Designing a minibinder against a class IV adenylate cyclase

The site posed a problem of covering a largely hydrophobic surface with charges at its edges. Leucines, isoleucines and aromatic rings from the target's strands, helices and loops lay near glutamate and lysine, so a binder had to suit both kinds of chemistry. The target was the class IV adenylate cyclase of Candidatus Nanohaloarchaeota archaeon SVXNc, possibly one domain of it.

Target sequence: MEIETEVRYRVGKVEEKENLLEQYEKKASLRQKDSYYSPPGKDFSEDMVHYLRVRESAENSFDLHIAQSSERTEEYETGIEDPGELHLILGKLGFEKYVEVIKDRGVYDVDGFKVTLDRIEGLGYFIEIETTEEDPEMDKIAGIAEVLGLNEESKVVGKGYPDMVREEE

The starting design was a two-helix minibinder of 63 residues.

Starting sequence: MFSERAGVDVLLSIFERLLAELERSYREAERSGDPEEAAALRASIDAVEMIIDYLREQREELS

Predicted complex (target, then binder):
């Protein structure tokens, strides 16, 4: 189990953010296809607390995320070798896929924080500032946001990518 | 290709490990006197237990 604190911002002028991020170490460039499921008898698409996800990327995983607040999540992750077989198993057992989130993600190290620049198909661009530190310094997160030209008006509160994508259906 | 029984066993293994981690976190929240966290963990434990119970029923039907 891992606890993550993350703050997410909408991005309108992507080139400006790309230029600012060039001064920092880029750790990865990923393409991710995330499929979100509800188990029989529970509607995780309306829950907004539990997210059951199959991630297809450079490394594949099966995850349960538990949103403790708008900015803190617990994550339980298992690597998988064959996502196609897992999709088949979930379908045969009555789990219902309710949304897919497809994104291109650039991952940066900004002063010890993980910062991602995400292009979400159907939604546009976002930046996430996140840490796994147990007692995160929220002033440092705000400082990073300021350096990247991100303001409170662009902050996304209370919604993850699956919720936003599903709303645009 | 896989059998439905083997697929159920894989999923059960995953969720049973997850439940053990959640229960450990719940005991820690109780010990530290954090009732809001304990309540959130209880709700998640209940959700995972329902999934496990469902999968165990499916395994019995396939045996």
């Amino acid at each position: 189990m891992e606890i993550e604190t993350e703050v997410r911002y909408r991005v309108g002028k992507v080139e400006e953010k790309e230029n600012l991020l060039e001064q920092y170490e880029k750790k990865a460039s990923l393409r991710q296809k995330d499929s979100y499921y509800s188990p029989p008898g529970k509607d995780f698409s309306e829950d907004m607390v539990h997210y059951l996800r199959v991630r297809e990327s450079a490394e594949n995983s099966f995850d349960l995320h538990i949103a403790q607040s708008s900015e803190r999540t617990e994550e339980y992750e298992t690597g998988i070798e064959d996502p196609g077989e897992l999709h088949l198993i979930l379908g045969k057992l009555g789990f219902e896929k309710y949304v897919e989130v497809i994104k291109d993600r650039g991952v940066y190290d900004v002063d010890g924080f993980k910062v991602t620049l995400d292009r979400i198909e159907g939604l546009g661009y976002f930046i996430e500032i996140e840490t796994t530190e147990e007692d995160p310094e929220m002033d440092k997160i705000a400082g990073i946001a300021e350096v990247l030209g991100l303001n409170e008006e662009s902050k996304v509160v209370g919604k993850g990518y699956p919720d936003m994508v599903r709303e645009e259906e | 290709m896989f059998s439905e029984r083997a697929g159920v066993d894989v999923l059960l293994s995953i969720f049973e490990r997850l439940l053990a981690e959640l229960e450990r976190s719940y005991r820690e929240a109780e010990r530290s006197g954090d009732p809001e966290e304990a309540a959130a963990l209880r709700a998640s434990i209940d959700a995972v237990e329902m999934i496990i119970d469902y999968l165990r029923e499916q395994r019995e039907e396939l045996s």

Binding was never measured; every structure and outcome here came from a computational prediction. Each mutant carried one change to the binder and was compared with the parent, the best design up to that point.

The L18→T mutant was predicted to come out far behind the parent. L18, in the binder's first helix, had rested against target Y76. With threonine, the binder could not be placed reliably, perhaps because the shorter, more polar side chain covered that ring poorly.

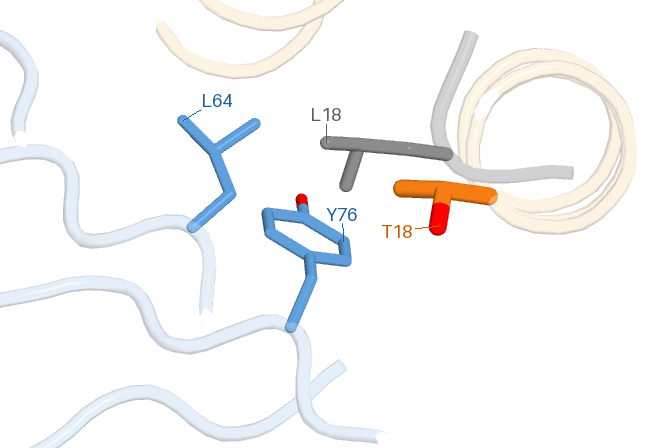
L18→T near target L64 and Y76, with the old side chain gray, the new one orange and target residues blue. Only one of the repeated predictions is pictured each time, with dashes for its possible hydrogen bonds; the text counts only contacts that most of the models share.

With M1→S in place, the binder fell far short of the parent in the model. Its N-terminal methionine had only grazed target E85, and the mutant had no dependable pose. So faint a contact did not explain so large a loss.

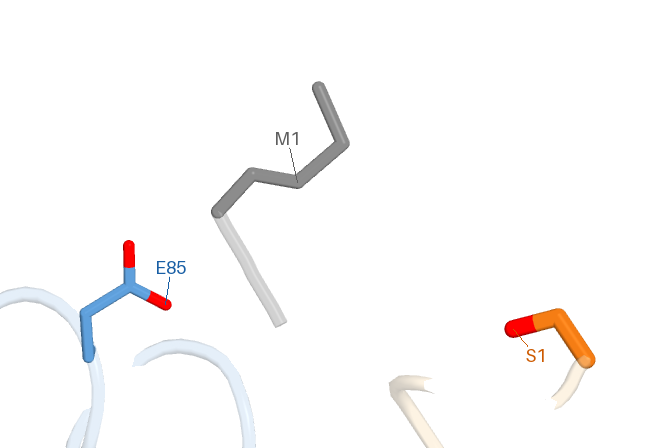
Binder M1→S near target E85, overlaid on the parent's pose.

The computed outcome of G7→Y was a loss of binding. G7, in the first helix, had brushed target I89, whereas tyrosine brushed G79 and E81 in a different pose. The ring may have been too bulky for the original arrangement.

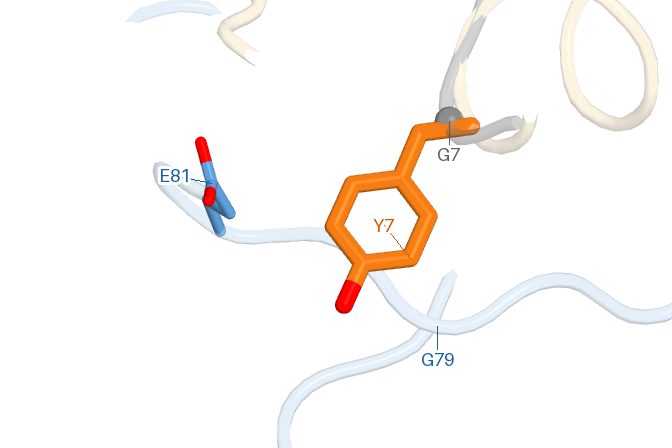
G7→Y near target G79 and E81, with the parent overlaid on the mutant's pose.

The E4→Q mutant's predicted affinity sank below the parent's. E4, early in the first helix, had lain against target K92, and the mutant's placement was uncertain. Glutamine keeps the size but not the charge, so an attraction to the lysine may have been lost.

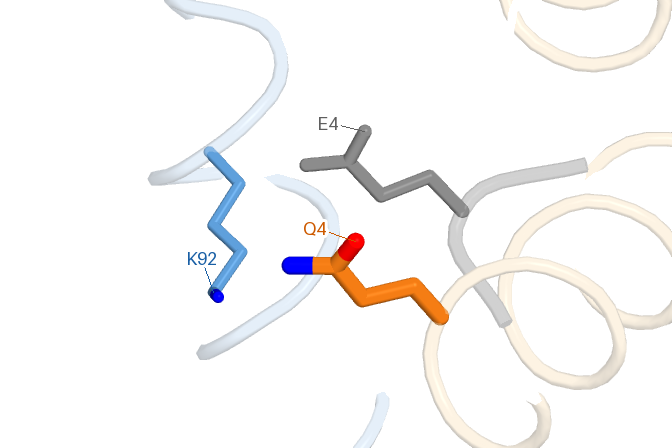
E4→Q beside target K92.

For I51→T, modelled affinity appeared far lower than the parent's. I51, in the second helix, had nestled against target P39 and F95, and no trustworthy pose remained. Threonine keeps isoleucine's branching but offers less hydrocarbon, probably too little for this nonpolar spot.

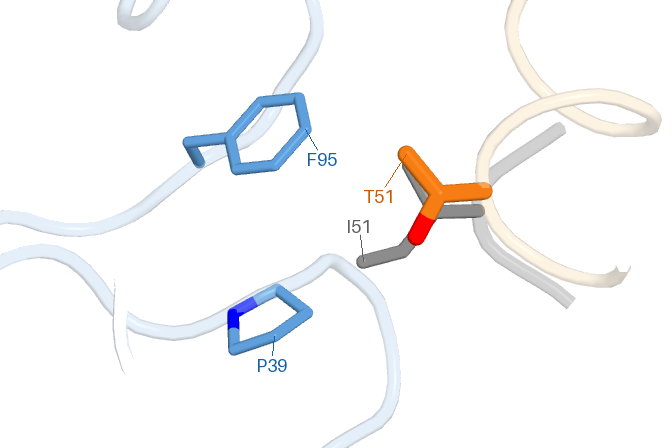
I51→T beside target P39 and F95.

Binding was computed for L18→G, and the result was a large loss relative to the parent. Glycine removed the side chain that had met target Y76, and the binding mode became unclear. It may also have loosened the helix.

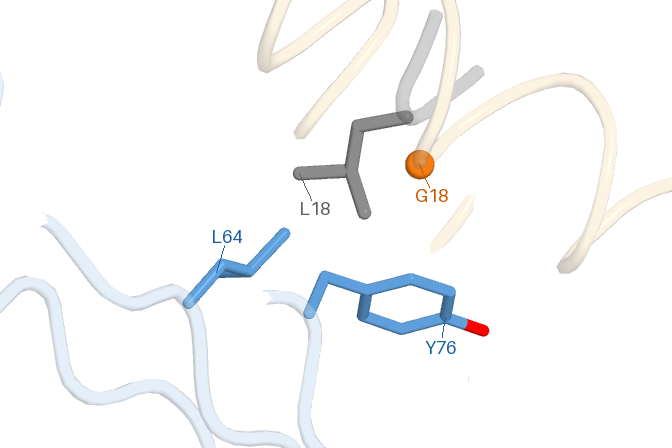
L18→G near target L64 and Y76.

The S44→P mutant was expected to trail the parent. S44, in the second helix, had hydrogen-bonded to target H50 and contacted I66. Proline kept only the I66 contact. The missing hydroxyl, or proline's tendency to distort helices, could account for the decline.

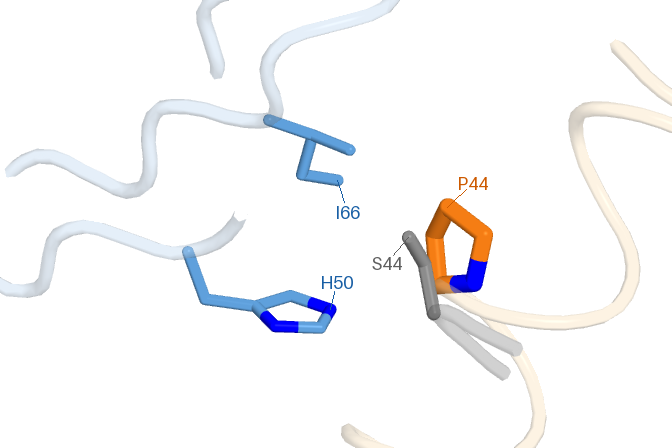
S44→P beside target H50 and I66.

With L22→K, the modelled binder badly underperformed the parent. L22, a helical turn beyond L18, had also leaned on target Y76, and the mutant found no convincing position. A long, charged side chain presumably could not reproduce leucine's compact hydrophobic fit.

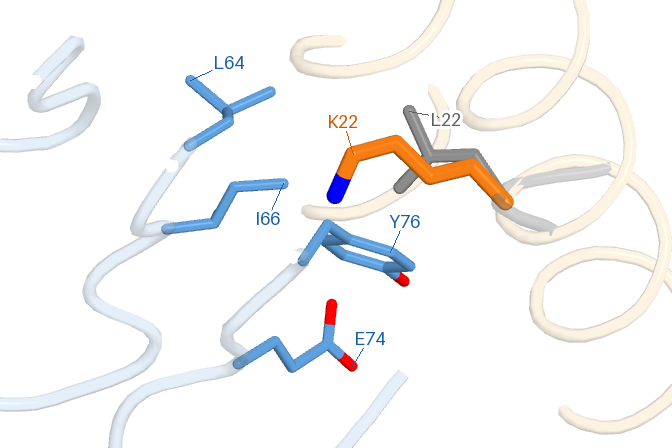
L22→K near target L64, I66, E74 and Y76, overlaid on the parent's pose.

The predicted outcome of I51→V was a large loss of binding. Isoleucine's contacts with target P39 and F95 gave way to an uncertain pose. Valine is nonpolar and only one carbon smaller, so together with threonine it suggested that side-chain volume mattered here.

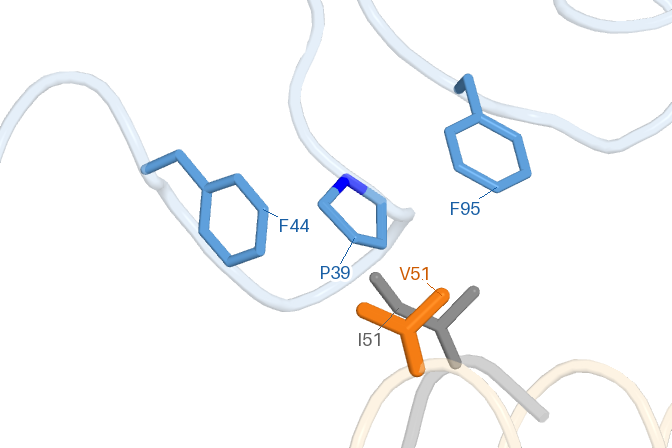
I51→V near target P39, F44 and F95.

The S25→M mutant's computed affinity dropped below the parent's. S25, in the first helix, had lightly touched target M1 and Y76, while methionine pressed against target M1 and E74. Fuller contact did not help, possibly because it set a greasy group beside a carboxylate.

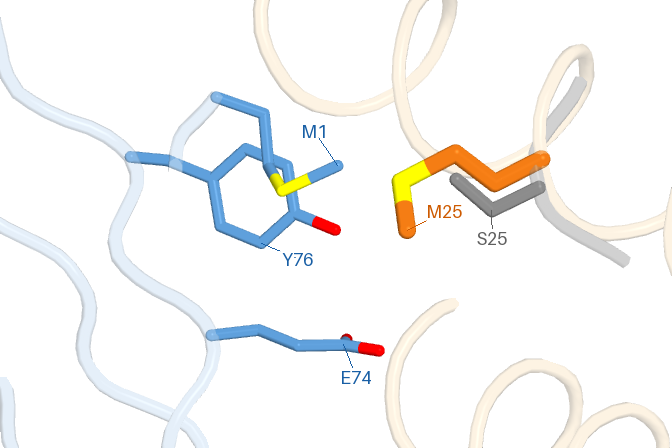
S25→M near target M1, E74 and Y76.

With Q58→F, affinity seemed lower than the parent's in the prediction. Q58, late in the second helix, had skimmed target L93, and phenylalanine sat more firmly against it. That pairing looked chemically reasonable, and the contacts left the decline unexplained.

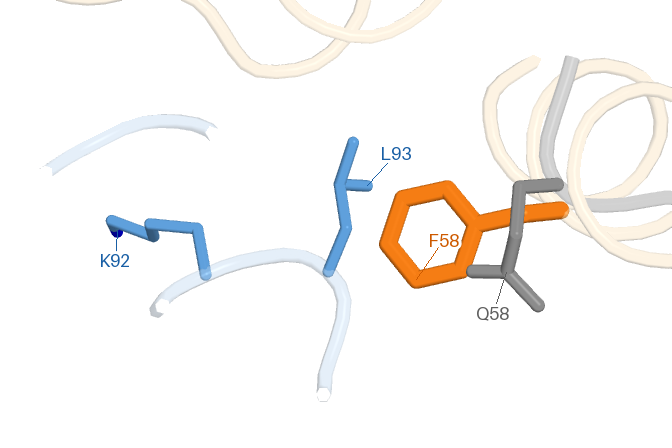
Q58→F near target K92 and L93.

For L18→E, the binding prediction showed a steep loss against the parent. No reliable pose emerged once glutamate replaced the leucine on target Y76. Burying a carboxylate there would probably be costly, since it would give up water without gaining a charged partner.

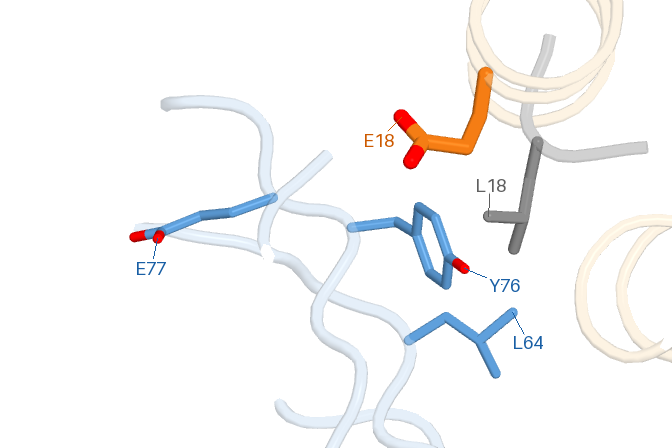
L18→E near target L64, Y76 and E77.

The L22→F mutant was predicted to finish well behind the parent. The model could not settle on a pose, although the side chain facing target Y76 stayed hydrophobic. Taken with lysine, this implied a need for leucine's size and shape as well as its nonpolar character.

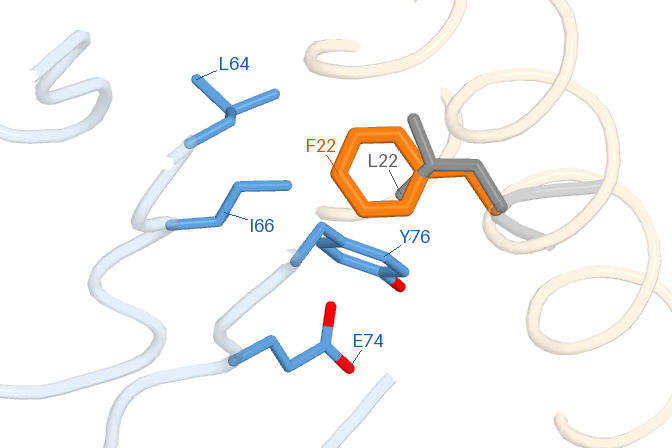
L22→F near target L64, I66, E74 and Y76, overlaid on the parent's pose.

With L18→N, the binder did far worse than the parent in the model. Asparagine roughly mimics leucine's shape but is polar, and the pose again became doubtful. Every replacement here had removed hydrophobic surface opposite target Y76, the likeliest common cause.

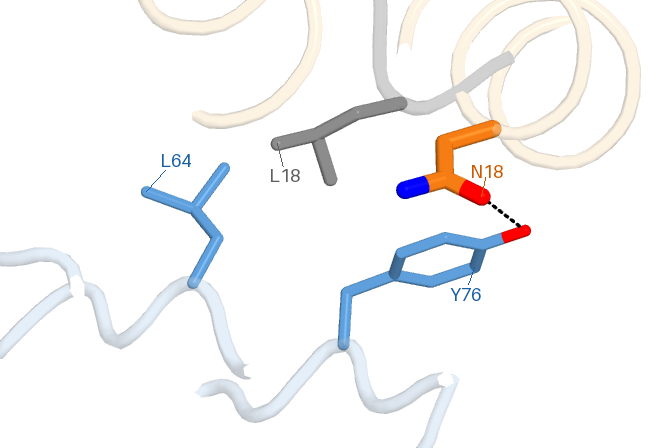
L18→N near target L64 and Y76.

The modelled outcome of A40→I was a gain in binding. A40, in the second helix, had made no lasting target contact, whereas isoleucine reached Q68. Binder E37 also met Q68, while binder S44 lost its contact with target I66. The larger side chain probably filled unused space, and this mutant became the parent.

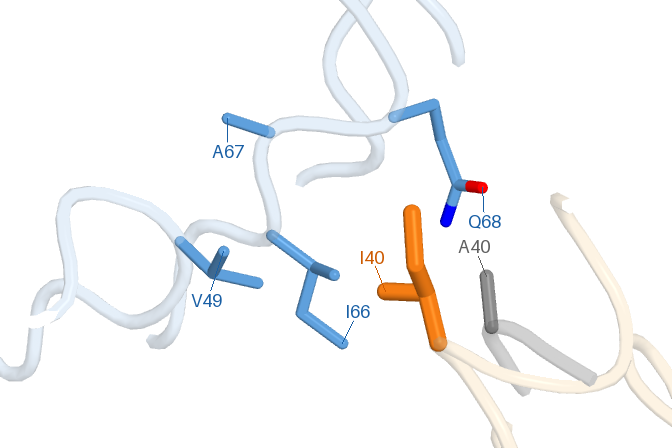
A40→I near target V49, I66, A67 and Q68.

The V8→S mutant's predicted affinity rose above that of the new parent. V8, in the first helix, had lain against target L93. Serine made no persistent contact, and binder Q58 also lost touch with L93. These losses did not explain the gain, though a smaller residue may have let the helices settle differently. The change was carried forward alongside A40→I.

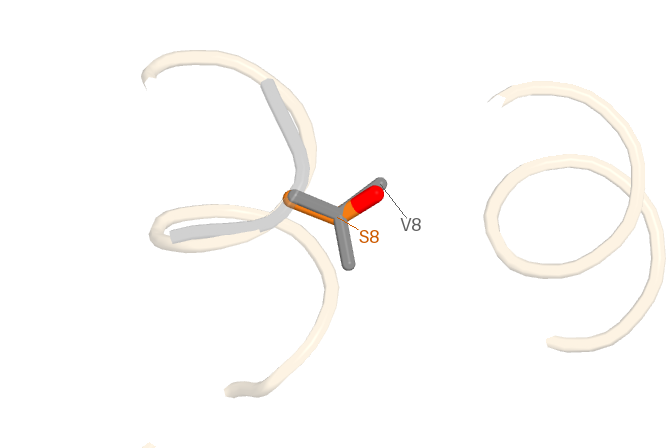
V8→S, with the parent overlaid on the mutant's pose and no target residue close enough to draw.

For E37→R, computed affinity appeared higher than the parent's. E37, in the second helix, had held a negative charge close to target E74, and arginine formed a salt bridge with it. Turning repulsion into attraction was the likely reason, and the change was kept.

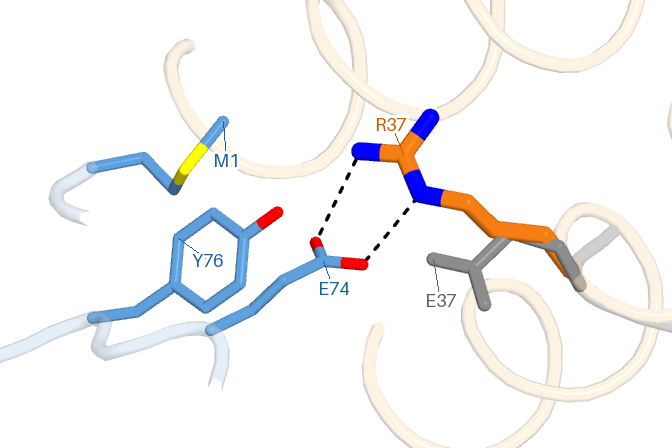
E37→R near target M1, E74 and Y76.

The best design overall was therefore V8→S/E37→R/A40→I. It was predicted to bind far better than the starting design, with a confidently modelled interface.

Final sequence: MFSERAGSDVLLSIFERLLAELERSYREAERSGDPERAAILRASIDAVEMIIDYLREQREELS

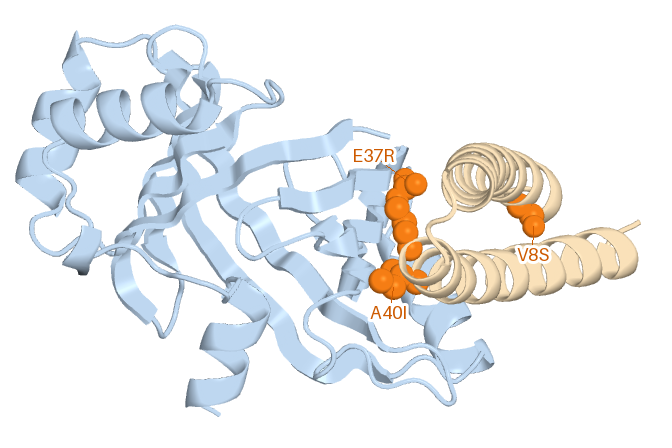
The final complex, with the target pale blue, the binder pale orange and the side chains that differ from the start as orange spheres.

The predictions favored a closely fitted hydrophobic core. In the final complex, binder L18 met target F62 and Y76, L22 met L64 and Y76, and I51 met F62, L90 and F95. No replacement tried matched leucine at 18 and 22 or isoleucine at 51. Binder F15, L41, M50 and Y54 extended this surface, with Y54 also hydrogen-bonding to target K92, although none of them was varied.

Around that core, the predictions favored arginine at binder position 37 opposite target E74, and isoleucine at 40, which ended up against target V49, H50 and I66. They preferred serine at 8, and also at 25, where it finally hydrogen-bonded to target Y76. Binder M1 and E4 were better left alone in the starting design, though neither was among the final contacts. The things to avoid were polar, smaller or ill-fitting residues in the core, a negative charge facing target E74, proline at binder position 44, and added bulk at 7, 25 or 58.